Substitutions in a 63-residue minibinder for a DUF309 domain-containing protein, and what each does at the interface

The target is a DUF309 domain-containing protein from Desulfovibrio subterraneus; the sequence may be one domain of it.

Target sequence: MTAAGRTAKHAHLSAPLSEAERHLLTDEGIRLWNQGAWFACHEAFEALWMAETEQHRDVYKALIQMAAAMHHAERGNNTGAARLFNRACHLLQMRTTSADAAIGIDLVPALHWLQSVVHIVNEANTTTSPPPFRLKRL

Starting minibinder, which serves as the first baseline: MSLAMKKIKKYVESGGDNLEFFAELIELYIDTGEVTLEELKEYSKEFPEKQRKVILRVVKKYQ

Predicted starting complex, target first:
């Protein structure tokens, strides 16, 4: 967690994103998620996470974990995927009511999807893949 | 060296000096499985003392 009251920057990538840059990266993350490009998707949300200074960092972290979980599941690492799905679900549950508007992504259906996925991955011996889910702009 | 380890090194090489953020970055890559505790311990020697201590503290937390 960045220290409260710093310039809202980290040195190596720390110029704050302009609103336009933030929107472009958000659109990129959504597009990559919807294309199933899980690794590239997590990198896009990672960039947003690194630029975020305070209360919405955990939402970006959840989006990163969702993408990483899908990447692991695709590679057969179901234990790693399950751990990440559970963590992402918790983070989205704990988000502030203003988060969706602030980041520009409709997170209500994402949380509902995560909750269903968590039930699936927490049950032993399931071969069921997570159901498809599309991210949408608000 | 993993891509995640390269990114952790790049943060410091680029002048990143926020130790709380550094710890959070490392924890994220442990959580996603992009870096292992073994790799972190091995490469910790390449970091300045303050960052090395953070890496080892995070590793111990996850053991």
């Amino acid at each position: 967690m960045t220290a409260a009251g710093r310039t809202a920057k980290h040195a190596h990538l720390s110029a704050p994103l302009s609103e336009a840059e933030r929107h472009l990266l958000t659109d990129e993350g959504i597009r990559l998620w919807n294309q199933g490009a899980w690794f590239a998707c997590h990198e896009a949300f990672e960039a947003l996470w690194m630029a975020e200074t305070e209360q919405h960092r955990d939402v970006y972290k959840a989006l990163i974990q969702m993408a990483a979980a899908m990447h692991h599941a695709e590679r057969g690492n179901n234990t790693g995927a399950a751990r990440l799905f559970n963590r992402a679900c918790h983070l989205l549950q704990m988000r502030t009511t203003s988060a969706d508007a602030a980041i520009g992504i409709d997170l209500v259906p994402a949380l509902h999807w995560l909750q269903s996925v968590v039930h699936i991955v927490n049950e032993a011996n399931t071969t069921t893949s997570p159901p498809p889910f599309r991210l949408k702009r608000l | 060296m993993s891509l995640a380890m390269k990114k952790i090194k790049k943060y410091v090489e680029s002048g990143g000096d926020n130790l709380e953020f550094f710890a959070e970055l490392i924890e994220l890559y442990i959580d996603t499985g992009e870096v292992t505790l073994e790799e972190l311990k091995e490469y910790s020697k390449e970091f300045p003392e303050k960052q090395r201590k953070v890496i080892l503290r995070v590793v111990k937390k996850y053991q």

Every structure and every outcome below is computed, not measured, so read "better" and "worse" as forecasts about binding, not as observations of it.

The first mutant carries three substitutions on the binder's second helix: phenylalanine 21 to valine, leucine 25 to phenylalanine and leucine 28 to tyrosine. It is expected to be a weaker binder than the starting design, so the baseline stays. In the baseline all three side chains pack against the target's Trp49; Phe21 also reaches Met50 and Arg57, and Leu28 reaches Lys61 and Ile64. The mutant's pose is too uncertain to say where the new side chains go. Resizing three neighbouring hydrophobic residues at once probably disturbs their shared packing, but the blame can't be divided among them.

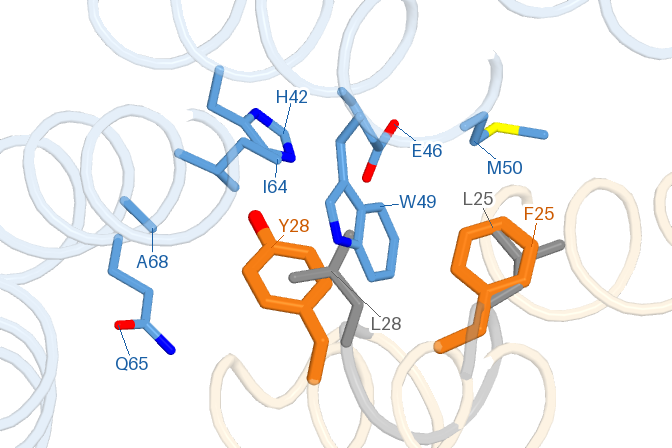
Leucine 28 to tyrosine and leucine 25 to phenylalanine, with the old side chains in gray, the new ones in orange and target residues including Trp49, Met50 and Ile64 in blue. These views use one predicted model apiece and draw its polar contacts as dashes; only those that persist from model to model count as bonds in the text.

The next mutant combines lysine 7 to histidine on helix 1 with leucine 25 to lysine and tyrosine 29 to isoleucine on helix 2. The predicted effect is close to neutral, and the baseline is kept. Lys7 had salt bridges to the target's Glu43 and Glu46, and His7 has no lasting contact. Tyr29 had a hydrogen bond to Glu46, and Ile29 has none. On the other side of the ledger, Lys25 still packs on Trp49 and adds a salt bridge to Glu46. The binder also shifts: Asp31 gains a hydrogen bond to Gln65 while Glu34 loses its contacts with His42. These gains and losses may roughly cancel.

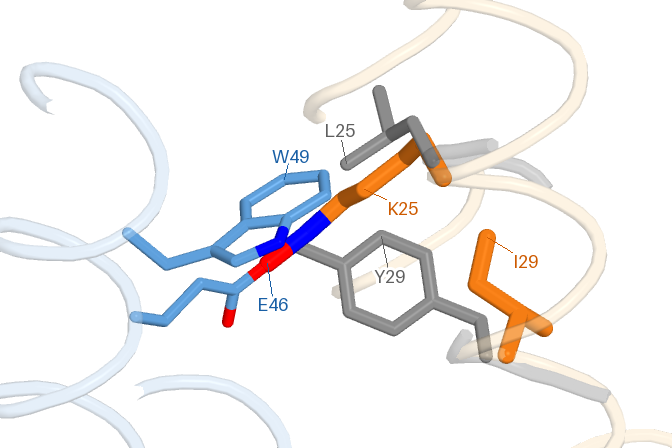
Leucine 25 to lysine and tyrosine 29 to isoleucine, drawn with the target's Glu46 and Trp49.

Now take lysine 7 to tyrosine together with serine 14 to valine, both on helix 1. This pair is predicted to be strongly damaging, and the baseline doesn't move. Ser14 has no steady contact to lose, whereas Lys7 holds Glu43 and Glu46 through salt bridges. No reliable placement emerges for either new side chain. Tyrosine has no positive charge to offer those two glutamates, which is a likely part of the problem. The previous mutant gives up the same charge without a net penalty, but it also brings in a new lysine at 25.

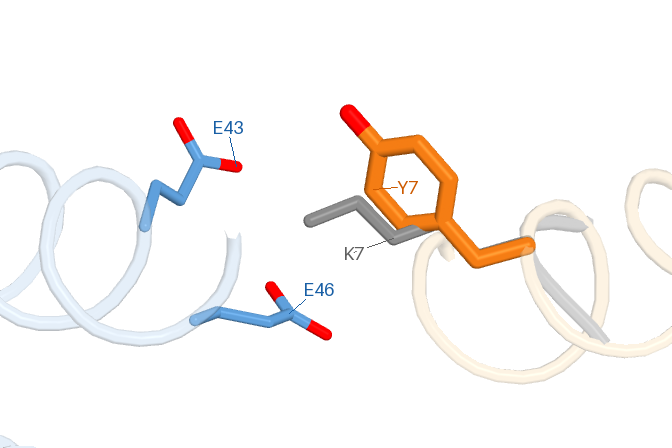
Lysine 7 to tyrosine, laid onto the earlier design's pose, with the target's Glu43 and Glu46.

The following mutant pairs tyrosine 11 to phenylalanine on helix 1 with aspartate 31 to glutamate on helix 2. It is more likely to bind, by the model, and becomes the new baseline. Tyr11 makes only slight contact with the target's His10 and His12; Phe11 packs on Leu13 instead. Asp31 has a salt bridge with Arg87, plus a hydrogen bond from its backbone to Arg83. Glu31 drops the Arg83 bond, keeps the salt bridge and also packs along Arg87. The longer acid probably covers the arginine better, though the two substitutions are never separated.

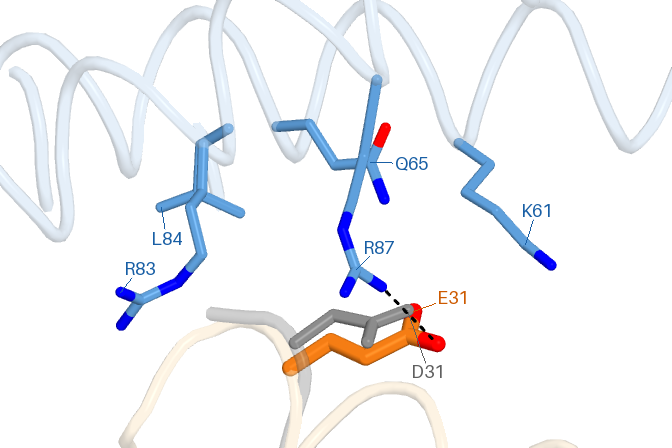
Aspartate 31 to glutamate, with the target's Lys61, Gln65, Arg83, Leu84 and Arg87.

On that baseline, phenylalanine 21 becomes leucine and glutamate 31 becomes glutamine, both on helix 2. The pair is expected to enhance affinity, and it is carried forward. Leu21 touches Trp49, Met50 and Arg57 more lightly than Phe21 touched Leu13, Trp49 and Arg57. Gln31 gives up the salt bridge to Arg87 but still packs on it, and hydrogen-bonds to Lys61 and Gln65. The pose shifts as well, bringing Phe11 onto Met50. Glutamine's neutral, polar end suits both of its new partners, which may help explain the gain.

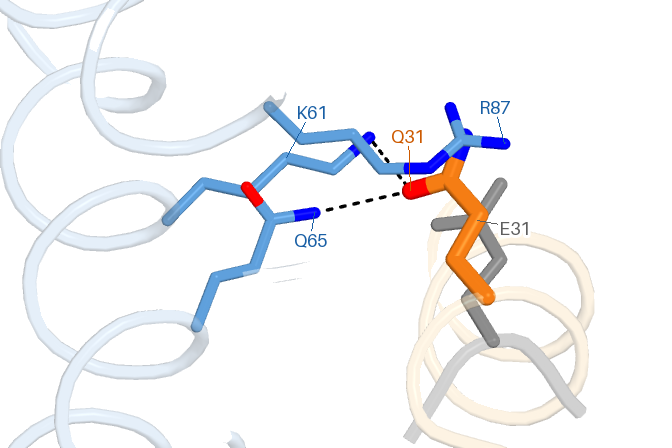
Glutamate 31 to glutamine, with the target's Lys61, Gln65 and Arg87.

Four substitutions come next: serine 14 to tyrosine, leucine 21 to tyrosine, leucine 25 to phenylalanine and glutamate 34 to asparagine. Together they make a mutant predicted to be a much weaker binder, so the baseline holds. Leu25 packs on Trp49 and Met50, Leu21 sits lightly against the same pair and Arg57, and Glu34, in the loop after helix 2, hydrogen-bonds to and packs on His42. None of the replacements can be placed with confidence. Three added aromatic rings are probably hard to accommodate together, but the group leaves the main culprit open.

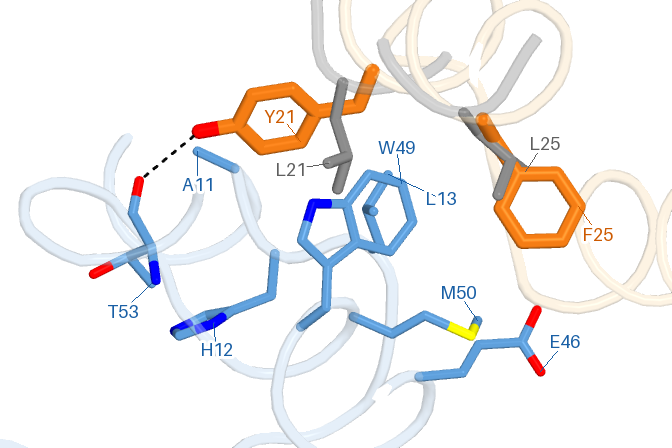
Leucine 21 to tyrosine and leucine 25 to phenylalanine, with target residues including Leu13, Trp49, Met50 and Thr53.

Another group of four follows: lysine 6 to arginine and lysine 10 to glutamate on helix 1, with glutamate 24 to alanine and glutamine 31 to glutamate on helix 2. The model expects a stronger binder, and this mutant is the new baseline. Residue 6 touches nothing steadily before or after, and residue 10 only grazes Leu13 either way. Ala24 loses the salt bridge to Arg57 yet still packs on Trp49. Glu31 keeps the hydrogen bond to Gln65 and the packing on Arg87, and now forms a salt bridge with Lys61. That opposite-charge pairing is a plausible contributor, not a proven one.

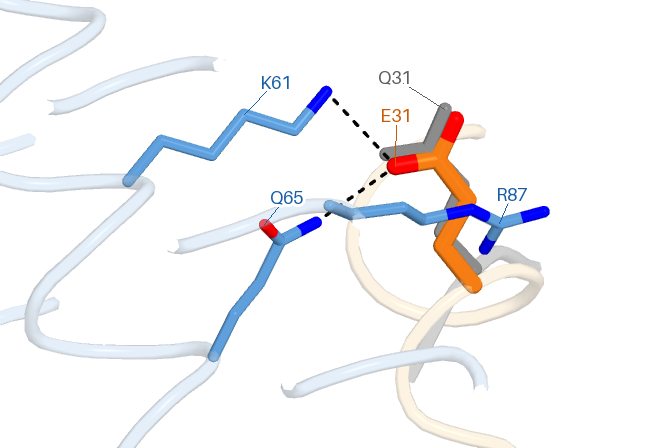
Glutamine 31 to glutamate, with the target's Lys61, Gln65 and Arg87.

What about putting charges in the middle of helix 2, with leucine 28 to arginine and tyrosine 29 to glutamate? The predicted effect is strongly negative, and the baseline stays put. Leu28 packs on Trp49, Lys61 and Ile64, while Tyr29 packs on Glu46 and hydrogen-bonds to it. The modelled pose is too unsure to show new contacts. Both charges look unfavorable on paper: arginine arrives beside a lysine, and glutamate beside a glutamate.

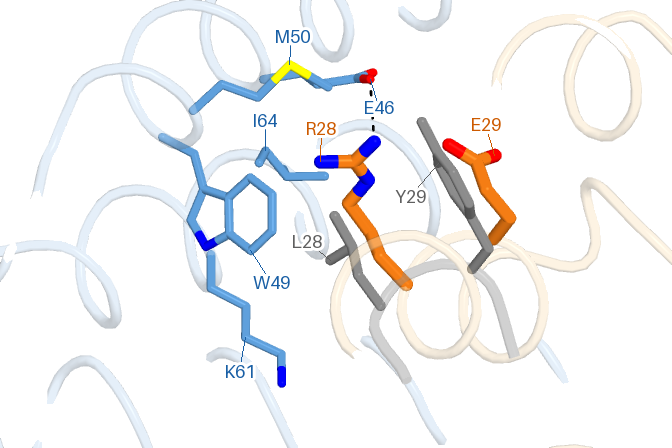
Leucine 28 to arginine and tyrosine 29 to glutamate, with the target's Glu46, Trp49, Met50, Lys61 and Ile64.

The next mutant has phenylalanine 11 to aspartate, serine 14 to alanine and glutamate 34 to aspartate. It is far less likely to bind, by the model, and is not carried forward. Here the contacts can be read. Phe11 packs on Met50; Asp11 leaves it, packing on Leu13 and hydrogen-bonding to that residue's backbone. Ala14 only brushes His12, much as Ser14 brushed Leu13. Asp34 keeps the hydrogen bond to His42 but loses the packing, and Leu21 comes off Met50. Swapping a hydrophobic ring for a charged acid next to methionine is a likely contributor.

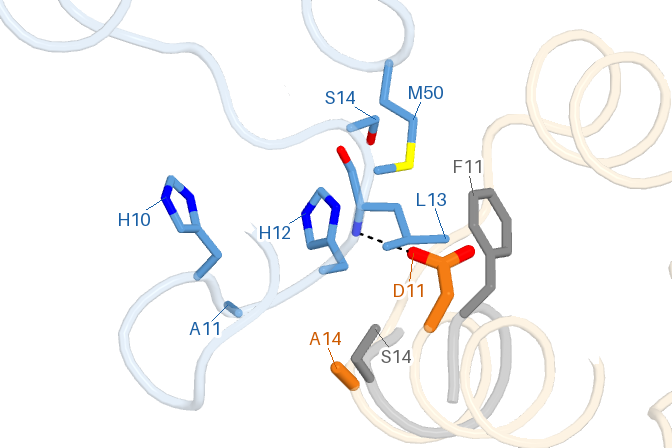
Phenylalanine 11 to aspartate and serine 14 to alanine, with the target's His10, Ala11, His12, Leu13, Ser14 and Met50.

Leucine 3 to histidine, glutamate 13 to histidine and alanine 24 to leucine make up another triple mutant. It is predicted to be severely damaging, and the baseline is unchanged. Leu3 packs on the target's Phe39, and His3 doesn't. Residue 13 has no steady contact in either version. Ala24 packs on Trp49, yet the larger Leu24 loses that contact. The pose moves too, costing Leu28 its packing on Lys61 and Glu34 its packing on His42. Replacing a hydrophobic leucine with polar histidine beside Phe39 may be part of the cost.

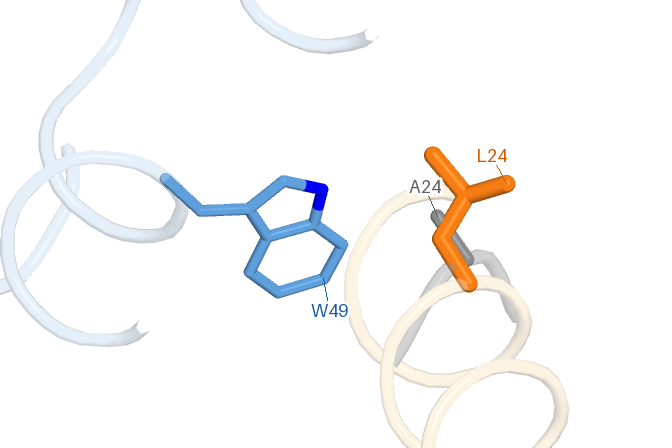
Alanine 24 to leucine, with the target's Trp49.

Glutamate 10 to arginine on helix 1 is now combined with glutamate 31 to asparagine on helix 2. The mutant is expected to bind far more weakly, so the baseline remains. Glu10 barely meets Leu13, while Glu31 bridges to Lys61, hydrogen-bonds to Gln65 and packs on Arg87. The model settles on no dependable position for either replacement. Neutral glutamine did well at 31 earlier, so asparagine's shorter side chain is a likelier handicap than its missing charge.

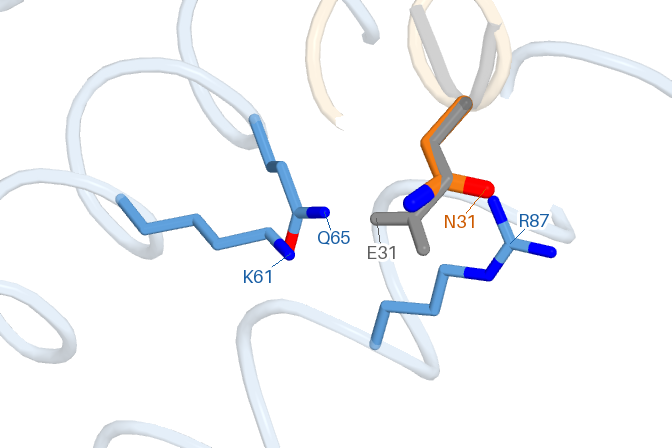
Glutamate 31 to asparagine, laid onto the earlier design's pose, with the target's Lys61, Gln65 and Arg87.

Position 31 changes again, this time glutamate to threonine, alongside glycine 33 to threonine in the loop after helix 2. The model predicts a large loss of affinity and the baseline survives. Thr31 still packs on Arg87 but loses both Lys61 and Gln65. Residue 33 makes no steady contact in either form, yet its neighbours suffer: Thr32 loses its packing on Ala68 and its backbone hydrogen bond to His72, and Glu34 loses its hydrogen bond to His42. Threonine is probably too short to replace glutamate's contacts; which substitution disturbs the neighbours is unclear.

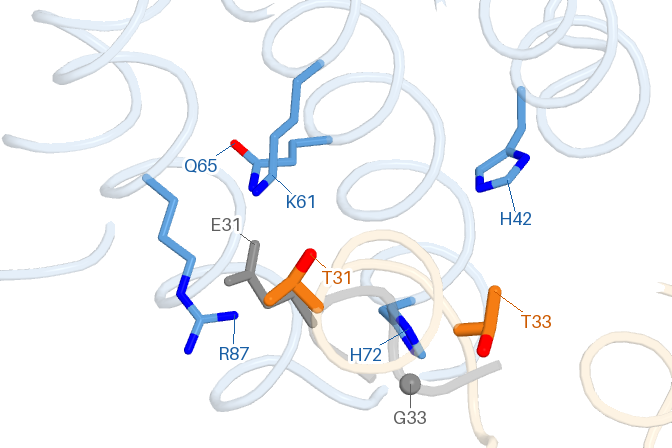
Glutamate 31 to threonine and glycine 33 to threonine, with the target's His42, Lys61, Gln65, His72 and Arg87.

The next combination is lysine 7 to glutamate, threonine 32 to arginine and glutamate 34 to aspartate. It is predicted to be highly damaging and is dropped. All three positions matter in the baseline: Lys7 bridges to Glu43 and Glu46, Thr32 packs on Ala68 and bonds to His72 through its backbone, and Glu34 holds His42. The new arrangement can't be trusted in detail. Glu7 would face two glutamates with the same charge, a likely source of repulsion.

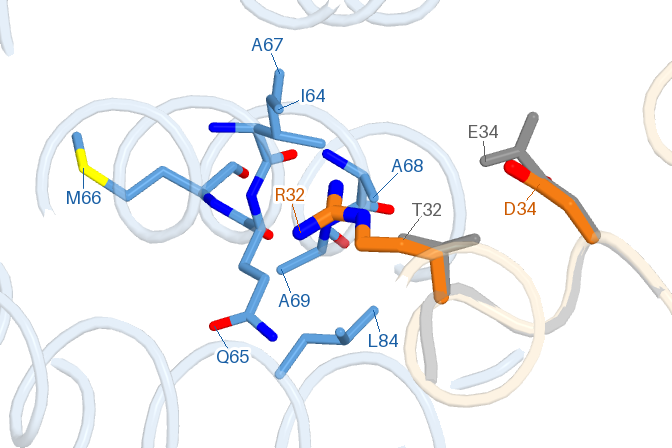
Threonine 32 to arginine and glutamate 34 to aspartate, laid onto the earlier design's pose, with target residues including Gln65, Ala68 and Leu84.

Lysine 7 to histidine returns, now with leucine 28 to valine and threonine 32 to tyrosine. A much weaker binder is expected, and the baseline carries on. The substitutions put at risk the salt bridges to Glu43 and Glu46, the packing of Leu28 on Trp49, Lys61 and Ile64, and the contacts of Thr32 with Ala68 and His72. No trustworthy new contacts replace them. Tyrosine is far larger than threonine and may not fit against Ala68, but the result belongs to the trio.

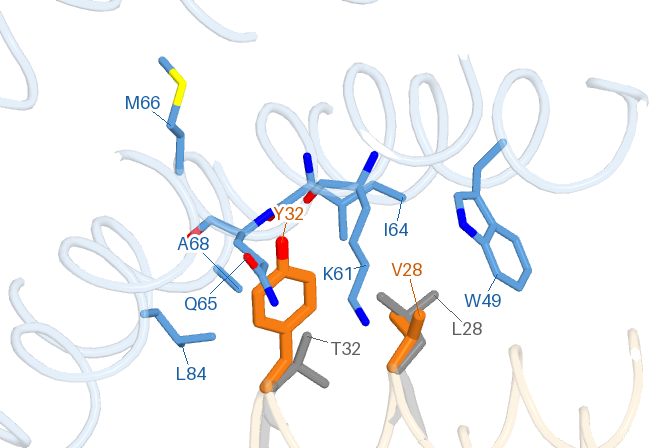
Threonine 32 to tyrosine and leucine 28 to valine, laid onto the earlier design's pose, with target residues including Trp49, Ile64 and Ala68.

Then come glutamate 10 to methionine, leucine 28 to aspartate and tyrosine 29 to leucine. The predicted effect is heavily negative; the baseline stands. Glu10 has little contact to lose, but Leu28 packs on Trp49, Lys61 and Ile64, and Tyr29 both packs on and hydrogen-bonds to Glu46. The replacements have no well-defined pose. A charged aspartate is a poor stand-in for leucine beside tryptophan and isoleucine, and that probably counts against this mutant.

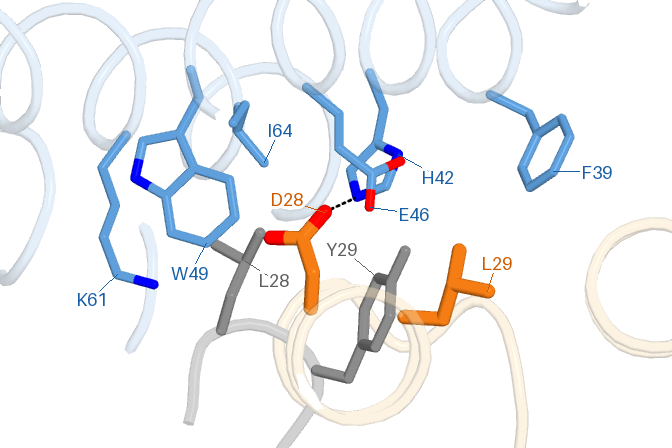
Leucine 28 to aspartate and tyrosine 29 to leucine, with the target's Phe39, His42, Glu46, Trp49, Lys61 and Ile64.

Phenylalanine 11 to histidine, leucine 28 to asparagine and glutamate 31 to aspartate form the next mutant. By the model it is far less likely to bind, leaving the baseline in place. At stake are Phe11 on Met50, Leu28 on Trp49, Lys61 and Ile64, and Glu31 with Lys61, Gln65 and Arg87. How the new side chains sit is unresolved. The starting design already had aspartate at 31, so the polar replacements at 11 and 28, where hydrophobic side chains pack, are the more likely suspects.

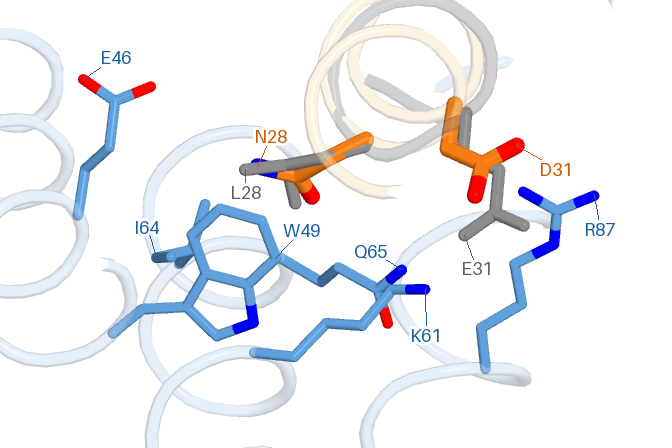
Glutamate 31 to aspartate and leucine 28 to asparagine, with the target's Glu46, Trp49, Lys61, Ile64, Gln65 and Arg87.

Next, lysine 7 becomes threonine, glycine 16 in the loop between helices 1 and 2 becomes leucine, and threonine 32 becomes aspartate. This is expected to reduce affinity sharply, and the baseline is retained. Gly16 has no steady contact, so the visible stakes are Lys7 with Glu43 and Glu46, and Thr32 with Ala68 and His72. The mutant's own contacts are too uncertain to read. Threonine can't supply lysine's positive charge, which may explain some of the drop.

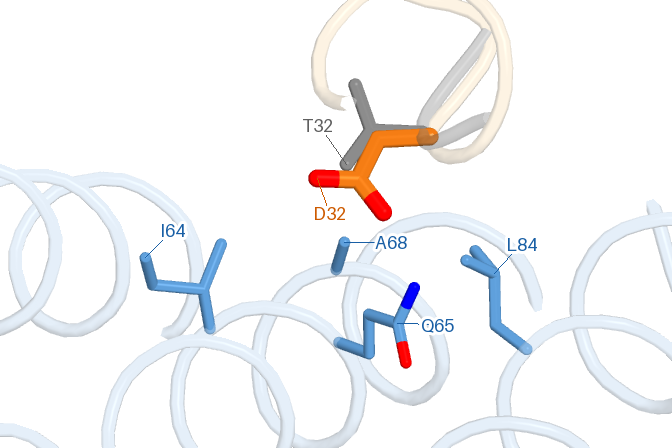
Threonine 32 to aspartate, laid onto the earlier design's pose, with the target's Ile64, Gln65, Ala68 and Leu84.

A milder-looking pair on helix 1 is leucine 3 to valine with phenylalanine 11 to leucine. Even so, the mutant is predicted to be a far weaker binder, and the baseline keeps its place. Leu3 packs on Phe39 and Phe11 on Met50. Both replacements stay hydrophobic but are smaller, so reduced packing is a reasonable guess. With no reliable pose, the contacts don't account for the size of the drop.

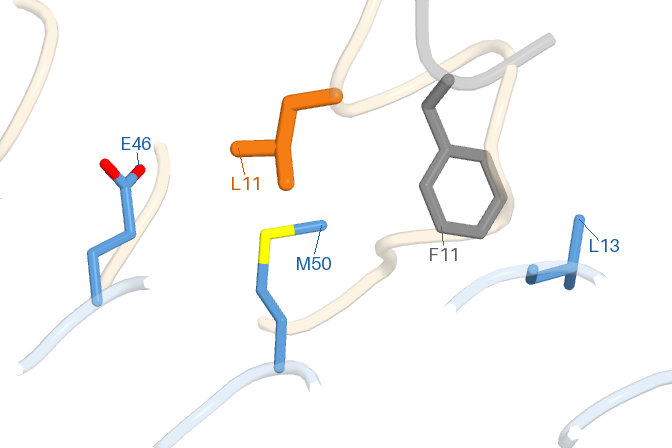
Phenylalanine 11 to leucine, with the target's Leu13, Glu46 and Met50.

The next mutant takes glycine 16 to asparagine in the first loop, isoleucine 30 to valine on helix 2 and serine 44 to alanine on helix 3. The trio is predicted to be advantageous and becomes the baseline. Asn16 comes just within reach of the target's Ser14, where glycine had no steady contact. Residues 30 and 44 make no steady contact before or after. So the contacts offer little explanation, and the credit stays with the group.

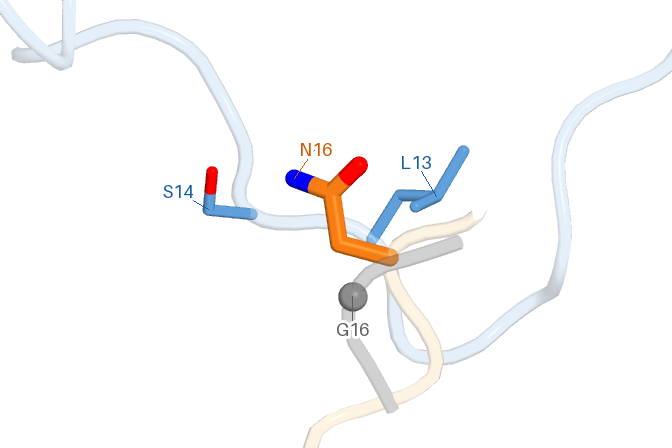
Glycine 16 to asparagine, with the target's Leu13 and Ser14.

That mutant ends the series and is the best design overall, predicted to be a far stronger binder than the starting one. It differs from the start by lysine 6 to arginine, lysine 10 to glutamate, tyrosine 11 to phenylalanine, glycine 16 to asparagine, phenylalanine 21 to leucine, glutamate 24 to alanine, isoleucine 30 to valine, aspartate 31 to glutamate and serine 44 to alanine.

Final design: MSLAMRKIKEFVESGNDNLELFAALIELYVETGEVTLEELKEYAKEFPEKQRKVILRVVKKYQ

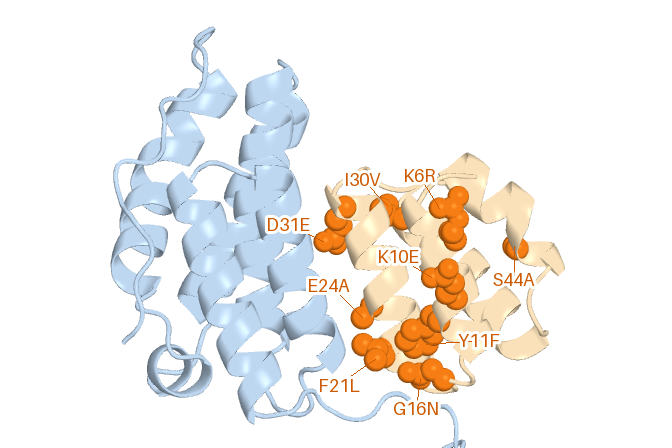
The whole final complex, with the target in pale blue, the binder in pale orange and the side chains that differ from the start as orange spheres.

So what does this target want from a binder? The predictions favor a hydrophobic stretch on helix 2 facing Trp49, Met50 and Ile64: leucine at 21, 25 and 28, with a small alanine at 24. Every replacement tried at 28, whether polar, charged, aromatic or just smaller, sits in a losing group. Lysine at 25 is the one tolerated alternative there, in a shifted pose. On helix 1, keep phenylalanine at 11 for Met50 and leucine at 3 for Phe39.

Around that core, charge and polarity should match the target. Lysine at 7 suits Glu43 and Glu46; avoid an acid there. Tyrosine at 29 serves Glu46. At 31, a long side chain that can hydrogen-bond, glutamate or glutamine, suits Lys61, Gln65 and Arg87, while asparagine and threonine appear only in losing mutants. Keep threonine at 32 by Ala68 and His72, and glutamate at 34 by His42; every group that changes either one loses.

Treat these as leanings. Every mutant here changes at least two residues, so no single substitution is proven good or bad on its own, and the gains that came with residues 6, 16, 30 and 44 have no clear explanation in the contacts.